# Shaping a nanobody against a DDE domain-containing protein

Our target is a DDE domain-containing protein from Candidatus Calditenuaceae archaeon HR02.

Target sequence: MFMGFLDGLRTPVPVVLYALFLIDDTEVRLGGSSAWFFIAYEPLERKILGMWLSWTRNQLVVERFLRELVRRFGRHPVYADGGSHYLAACKSLGLEHRV

Starting nanobody, numbered sequentially along the chain: EVQLVESGGGLVQAGDSLRLSCTASGRTSGIILMAWFRQAPGKEREFVSVIVFIKFIIDYADSVRGRFSISADSAKNTVYLQMNSLKPEDTAVYYCAVQLAQLGGFITLGDAFQHWGQGTQVTVSS

This is the structural model for those sequences.
């Protein structure tokens, strides 16, 4: 009939909604110079996960961005363009890269 | 120095619409996004909507998606929040906030924003 101590041991079930990182980048003009704006989405939840602004668009910058994403949201496949900086950064971090 | 002025709040009935405005003035160069937050009595401030100017990217909190829409008039340095189908749980002080360009930093919607408006009260009666 009554299982009260089991009810008291009930643990919340975490809801993990993140399935992948969709990353986009674009060149922007800042004070006459070019910079690069990076943005990551979780497209199934339609959520902005993070943004990064950098003077350069290279493997190091992408690695820094990806590390912050992983630290906050866990490890997930990365959907981005086929640029060598994304390929190299994903390989370096052991993340699945999808084009 | 960036200054933000909100307007458009008021008392309305459930199901009504309101349009909030947020106008930025002063040193507005470098603003990369403007966001709306709200705070109901006894609750923590929560994200409502954002517009990211660099790529014109828009996002919403799940609780308002499909009912609220954010837009901008860049010529006026003004962002709007159109709030439709208002519910009593939408009652709150609504704040606008901005993030300025910051090289080399990870920016999220949950991070501290540098500049905030004074807030405008929205009250939705049943």
């Amino acid at each position: 009939m009554f299982m009260g101590f089991l009810d008291g041991l009930r643990t919340p079930v975490p809801v993990v909604l993140y399935a992948l990182f969709l990353i986009d980048d674009t060149e922007v003009r800042l004070g006459g110079s070019s910079a690069w704006f990076f943005i990551a989405y979780e497209p199934l939840e339609r959520k902005i996960l993070g943004m990064w602004l950098s003077w350069t668009r290279n493997q190091l910058v992408v690695e820094r961005f990806l590390r912050e994403l992983v630290r906050r949201f866990g490890r997930h496949p990365v959907y981005a363009d086929g640029g060598s900086h994304y390929l190299a950064a994903c390989k370096s971090l052991g993340l699945e890269h999808r084009v | 120095e960036v200054q933000l002025v909100e307007s458009g709040g008021g008392l309305v009935q459930a199901g009504d619409s309101l349009r909030l405005s947020c106008t930025a003035s002063g040193r507005t160069s470098g603003i990369i996004l403007m966001a709306w937050f709200r705070q109901a009595p006894g609750k923590e401030r929560e994200f409502v909507s954002v517009i990211v100017f660099i790529k014109f990217i828009i996002d919403y909190a799940d609780s308002v998606r499909g009912r609220f829409s954010i837009s901008a008039d860049s010529a006026k340095n003004t962002v709007y929040l159109q709030m439709n189908s208002l519910k009593p749980e939408d009652t709150a002080v609504y704040y606008c906030a901005v993030q300025l360009a910051q090289l080399g930093g990870f920016i999220t919607l949950g991070d501290a924003f540098q500049h905030w408006g004074q807030g405008t009260q929205v009250t939705v009666s049943s």

Every structure and binding outcome here comes from prediction, and nothing has been measured.

## CDR3 and the target's helix

We begin with D59T+F106G, which is predicted to diminish binding sharply. In the parent sequence, our best design so far, CDR2's Asp59 rests against target Ile48. Phe106, in CDR3, lies between the target's strand residues Gly50 and Trp52 and its helix residues Phe65, Glu68, Leu69 and Arg72. Glycine leaves nothing to fill that space, and the mutant has no reliable docking position. The missing ring is the likely cause, though two things change at once.

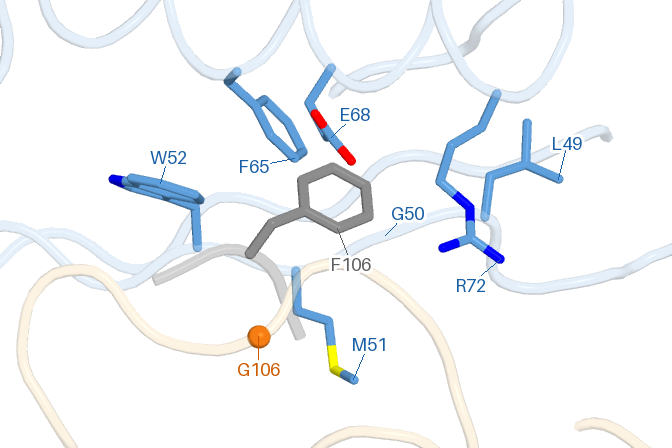
F106G beside target Trp52, Phe65 and Arg72, with the old side chain in gray, the new residue in orange and the target in blue. In every panel, a dashed line is a polar contact in that particular model; some don't hold up in repeat predictions, and the text doesn't count them.

With G105I+F106N, computed binding goes far down. The parent's Gly105 only brushes target Met51, Trp52 and Leu53, while asparagine puts a small polar amide in place of the well-packed ring next door. No convincing complex emerges, so we can only suspect position 106 again.

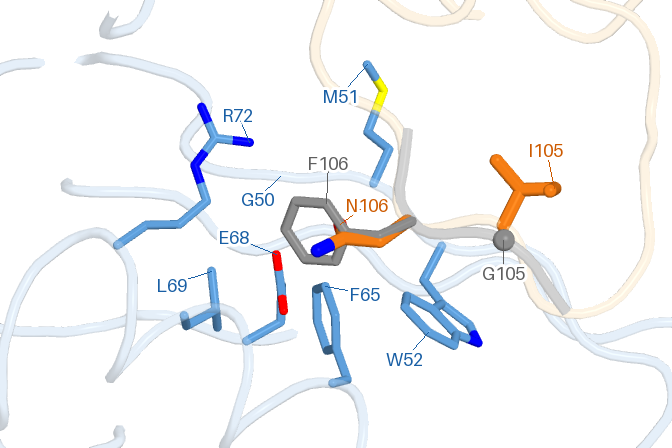
G105I+F106N, with target Trp52, Phe65, Leu69 and Arg72.

Next, L103R+D111T is predicted to diminish binding. CDR3's Leu103 lies along target Leu53, Ser54 and Trp55, whereas Asp111 hardly reaches target Arg72. The mutant's placement is uncertain, but a charged arginine plausibly suits that largely nonpolar patch less well than leucine.

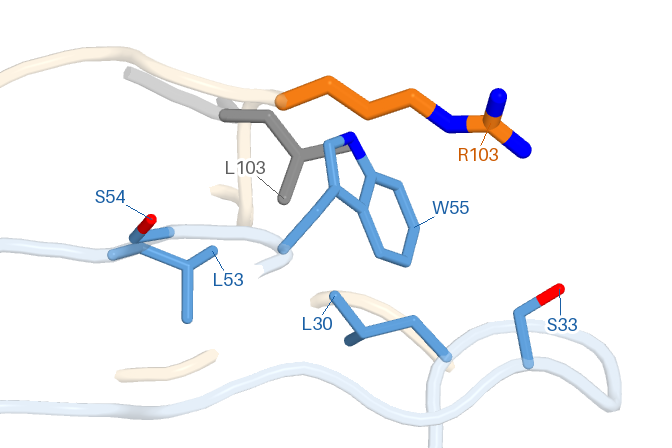
L103R near target Leu53, Ser54 and Trp55.

## Across the target's strands

L109F, also in CDR3, leaves computed binding about where it was. Leucine grazes target Ile48 and Met51, and the larger ring settles against both. Notice that extra contact need not bring a gain. We keep the parent sequence.

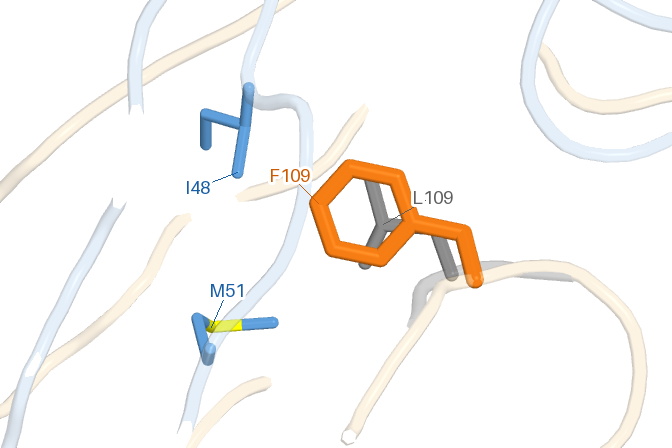
L109F beside target Ile48 and Met51.

For I54V+T108I, computed binding goes down. CDR2's Ile54 covers target Val28 and Phe37, while CDR3's Thr108 skims target Leu49, Gly50 and Arg72. Valine is a carbon smaller and may cover its patch less well, but without a dependable model of the complex, either mutation could be responsible.

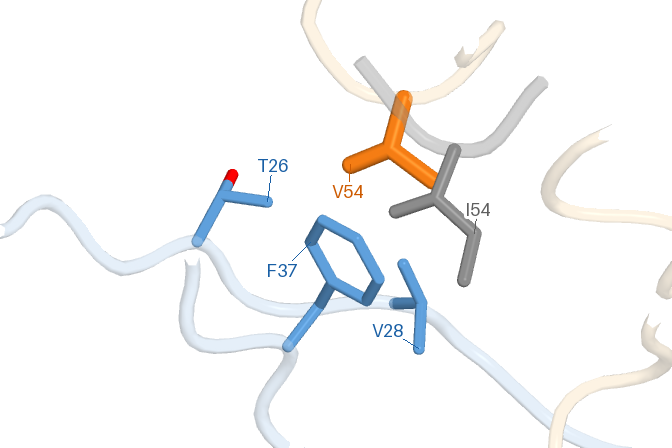
I54V with target Thr26, Val28 and Phe37.

The CDR3 mutation A101I makes no real difference to predicted binding. Alanine scarcely reaches target Leu53, and isoleucine meets both Leu53 and Leu30 there. The hydrophobic match looks sensible, yet it earns nothing, and alanine stays.

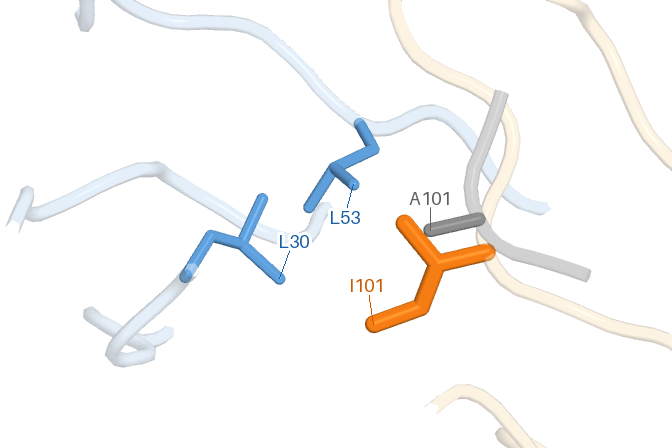
A101I beside target Leu30 and Leu53.

With I57L in CDR2, computed binding holds roughly steady. Isoleucine touches target Ile39, Tyr41 and Ile48, of which leucine keeps only Ile39. Meanwhile, binder Lys55 reaches target Phe37, binder Asp59 reaches target Lys47, and binder Arg65 no longer sits close to the like charge of target Arg46. These changes may offset one another, and we retain isoleucine.

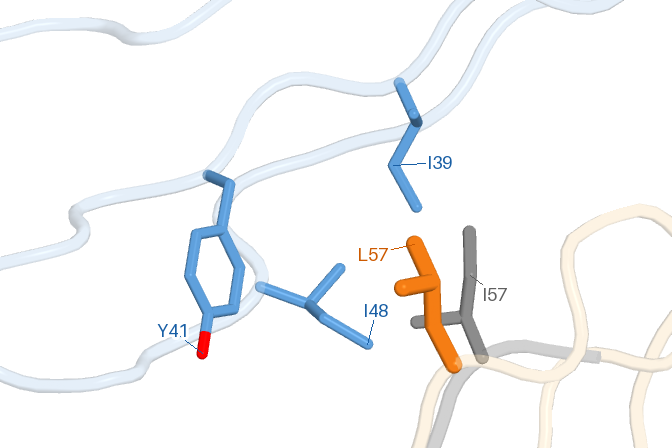
I57L with target Ile39, Tyr41 and Ile48.

Now take L103I, which is predicted to boost binding. Both isomers lie against target Leu53, Ser54 and Trp55, so the partners alone don't explain it. Isoleucine branches closer to the backbone, which might steady CDR3 or improve its fit. This becomes the parent sequence.

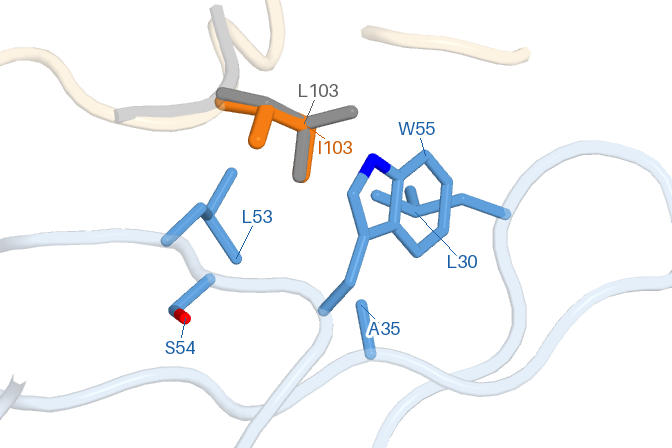
L103I near target Leu53, Ser54 and Trp55.

## The backbone pairing and the Phe37 patch

I54L+G104P sends computed binding steeply down. Leu54 keeps isoleucine's partners, target Val28 and Phe37. Gly104, however, makes a backbone hydrogen bond with target Leu53, and proline loses it, leaning on target Trp52 instead. Proline has no amide hydrogen and restricts the backbone, so it may be a poor substitute for flexible glycine here. New contacts with target Arg46, Lys47 and Ile48 do not rescue the pair.

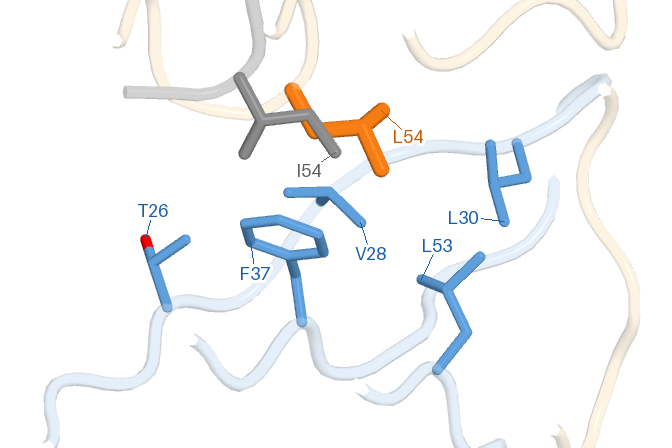
I54L beside target Val28, Leu30 and Phe37.

Q102R+G105V sends computed binding up. Before and after, these CDR3 positions make only glancing contact, 102 with target Leu53 and 105 with target Met51, Trp52 and Leu53. In the framework, Asp62 gains a salt bridge to target Lys47, although binder Arg65 also approaches that positive charge. The contacts offer no clear explanation, and both mutations enter the parent sequence together.

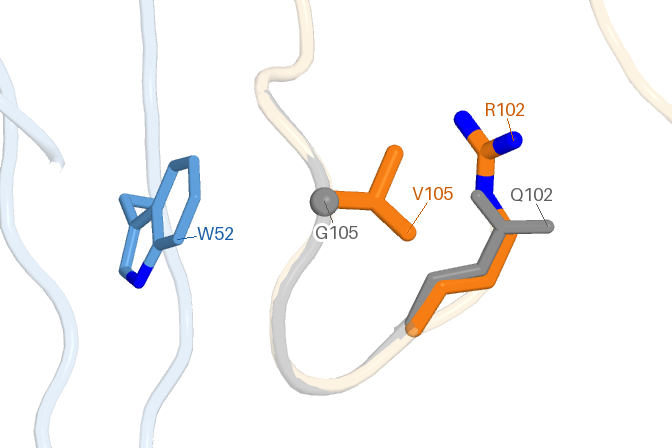
Q102R+G105V, shown with target Trp52.

In the following step, I54Y is predicted to diminish binding. Tyrosine hydrogen-bonds to target Asp24 and contacts Thr26, Phe37 and Ile39 on the strands, but gives up Val28. Binder Ile103 gains target Leu30, while binder Ile32 and Lys55 lose target Leu53 and Thr26, respectively. The bulky ring may disturb more packing than its hydrogen bond repays.

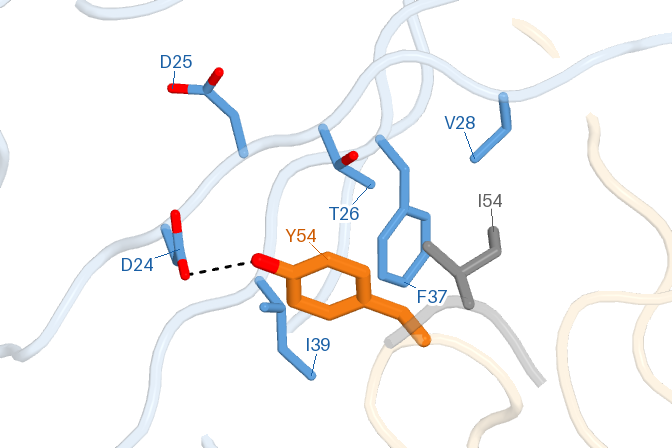
I54Y among target Asp24, Thr26, Val28, Phe37 and Ile39.

With R102E+G104R, computed binding drops a long way. Position 102 reverses its charge but still only grazes target Leu53. Arg104 preserves the backbone bond to that leucine, yet brings a positive charge near target Arg64, and binder Ile32 loses its contact with the same leucine. Repulsion, the loss of glycine's flexibility and the charge reversal could all contribute.

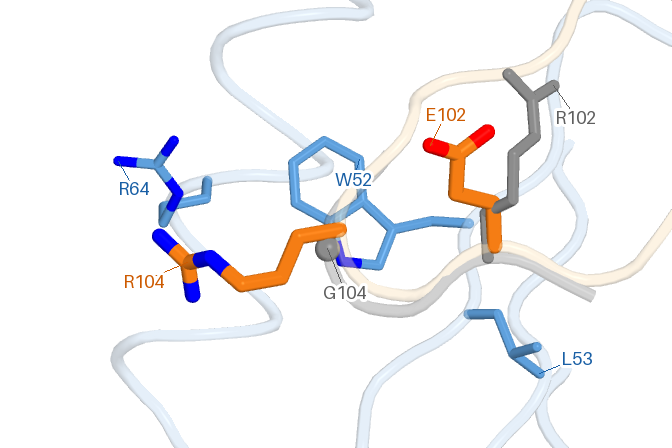
R102E+G104R with target Trp52, Leu53 and Arg64.

I54L+I107V is predicted to diminish binding. Leu54 again meets target Val28 and Phe37. In CDR3, Val107 keeps the backbone hydrogen bond to target Met51 but loses isoleucine's packing against it. Binder Lys55 gains target Phe37, and binder Ile32 loses target Leu53. Valine may be too short, although leucine at 54 is never tested alone.

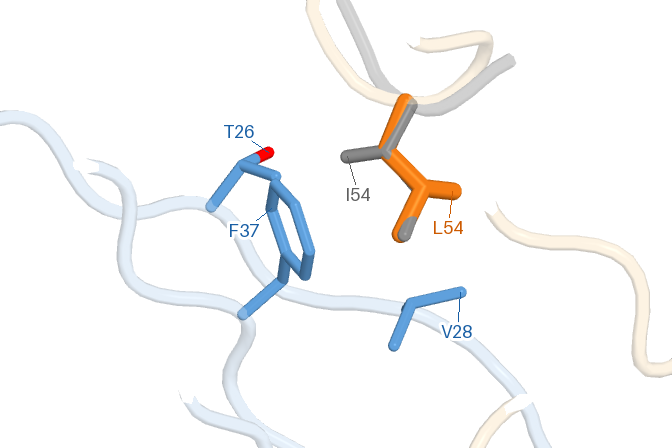
I54L near target Thr26, Val28 and Phe37.

## Around target Met51 and Trp52

Computed binding falls sharply for I54M+F106R. Flexible methionine replaces the isoleucine on target Val28 and Phe37, and charged arginine replaces the ring between strand and helix. Target Glu68 might seem a partner for arginine, but target Arg72 is also there, amid hydrophobic neighbours. The mutant cannot be placed reliably, so that mismatch remains an inference.

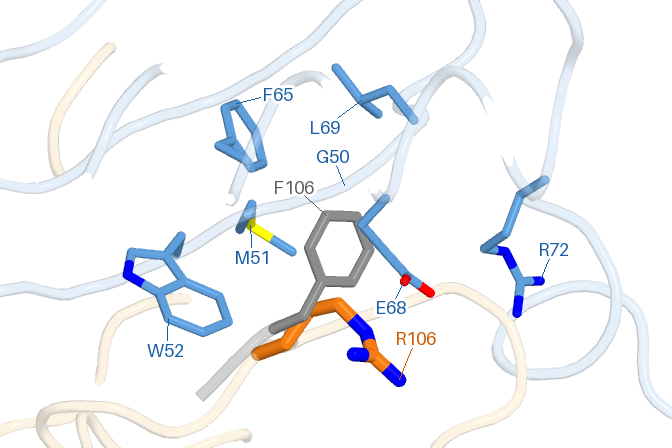
F106R with target Trp52, Phe65, Glu68 and Arg72.

V52Y+I103L is predicted to diminish binding greatly. CDR2's Val52 touches target Met51, and tyrosine adds target Ile48, while binder Ile32 loses target Leu53. Position 103 keeps its partners but reverts to the less favored isomer. That reversal probably costs something, and tyrosine's bulk may add to it.

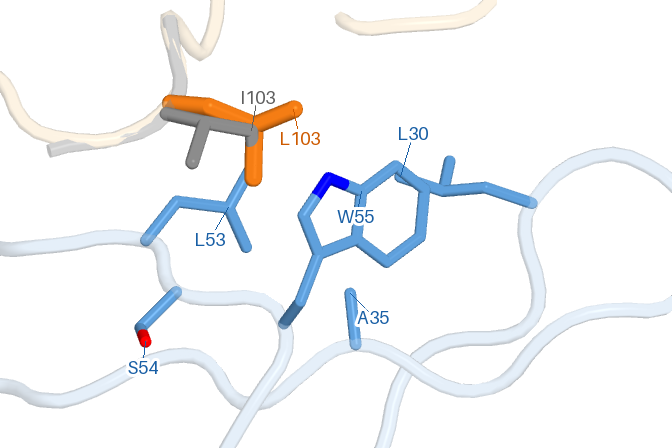
I103L beside target Leu53, Ser54 and Trp55.

F106I takes computed binding far down, and here position 106 changes alone. Isoleucine retains target Trp52, Phe65 and Glu68 and adds Arg64, but loses Gly50, Leu69 and Arg72. The nanobody shifts: its Thr108 and Leu109 form hydrogen bonds with target Arg72 and Leu49, while its Ile32, Val52 and Asp62 lose contacts. Apparently being hydrophobic is not enough, and this site prefers the reach and flat shape of the ring.

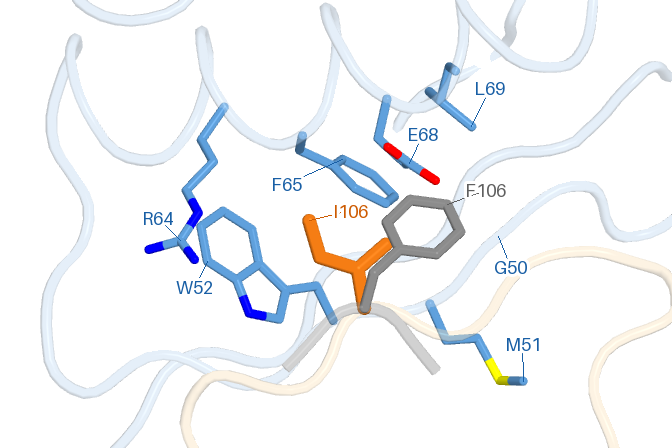
F106I among target Trp52, Arg64, Phe65 and Glu68.

## From target Ile48 across to Asp24

With L109P+A112G, computed binding goes up. Proline rests on target Ile48, as leucine does in the current parent, and position 112 has no steady target contact either way. Binder Asp59 now lies against that same Ile48 and hydrogen-bonds to its backbone. The pair may reshape CDR3 so that CDR2 seats better, and we carry both forward.

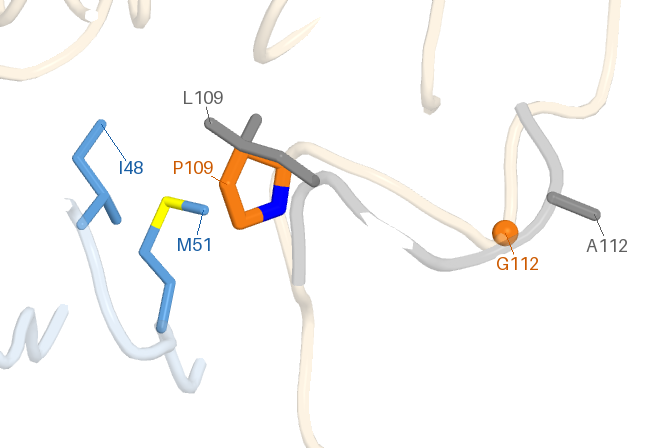
L109P+A112G with target Ile48 and Met51.

K55R+F106Q is predicted to diminish binding severely. CDR2's Lys55 forms a salt bridge with target Asp24 and touches target Thr26, and arginine at least preserves the charge. Glutamine puts a polar group in place of the ring, which by now also reaches target Leu49. There is no trustworthy complex to inspect, but the earlier steps point toward position 106.

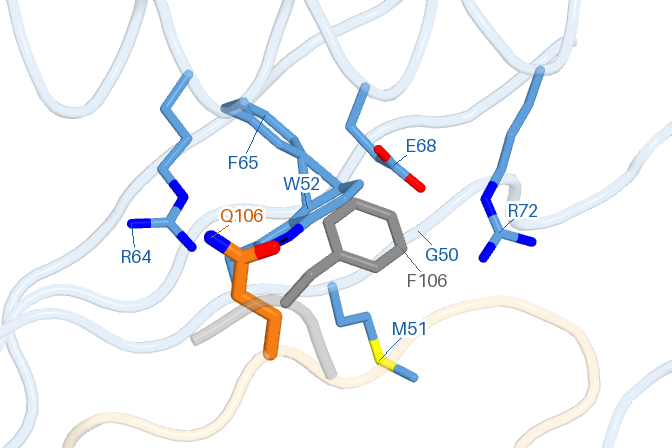
F106Q near target Trp52, Phe65, Glu68 and Arg72.

For I54A+G104K, computed binding goes far down. Alanine removes most of the side chain covering target Val28 and Phe37, and lysine adds bulk and charge where glycine pairs with the backbone of target Leu53. Either could hurt, and with the docking unresolved we cannot separate them.

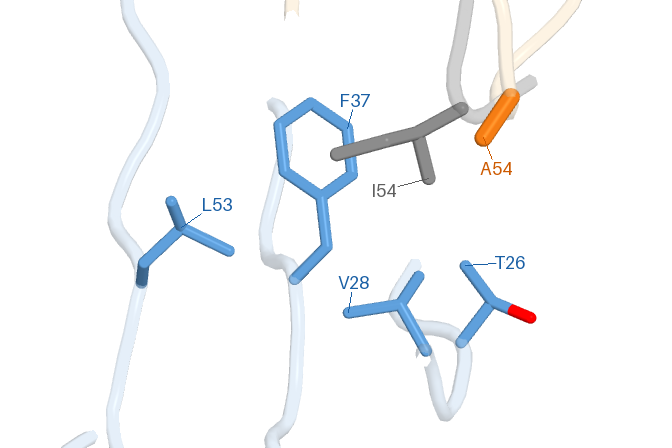
I54A laid onto the earlier design's pose, with target Thr26, Val28, Phe37 and Leu53.

## The whole interface

The best design carries Q102R+L103I+G105V+L109P+A112G, all in CDR3, and is predicted to bind far better than the start, in a confidently modelled complex.

Its sequence: EVQLVESGGGLVQAGDSLRLSCTASGRTSGIILMAWFRQAPGKEREFVSVIVFIKFIIDYADSVRGRFSISADSAKNTVYLQMNSLKPEDTAVYYCAVQLARIGVFITPGDGFQHWGQGTQVTVSS

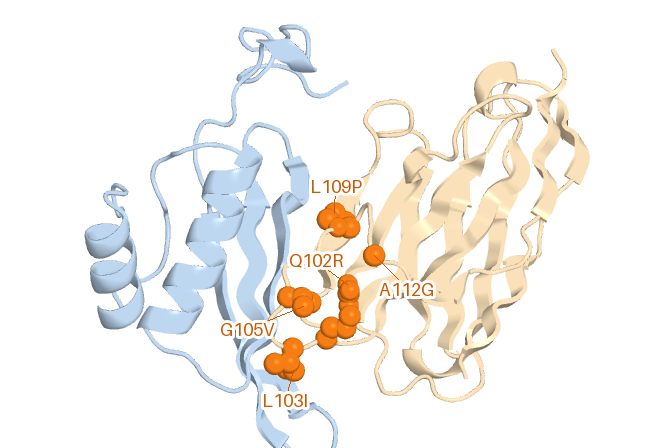
The final complex, with the target pale blue, the binder pale orange and the side chains that differ from the start as orange spheres.

So what does this target want? Above all, the predictions favor phenylalanine at binder position 106, between the target's strand and helix. Every variant with a tiny, polar, charged or branched replacement fares much worse, though only isoleucine is tested alone. Around it, they favor backbone hydrogen bonds from binder Gly104 and Ile107 to target Leu53 and Met51, and isoleucine over leucine at 103.

Across the strands, the favored design uses moderately sized hydrophobic side chains: Ile32, Leu33, Val52, Ile54 and Ile57, with Ile54 covering target Val28 and Phe37. Its Lys55 pairs with target Asp24, and its Asp59 with the backbone of target Ile48. Arg102 with Val105, and Pro109 with Gly112, are supported only as pairs.

The predictions argue against tyrosine at 54 and, less directly, against shrinking 54 or 107 or putting proline or a positive charge at 104. Larger hydrophobic side chains at 101 and 109 add contact without improving computed binding, so on this surface fit appears to matter more than bulk.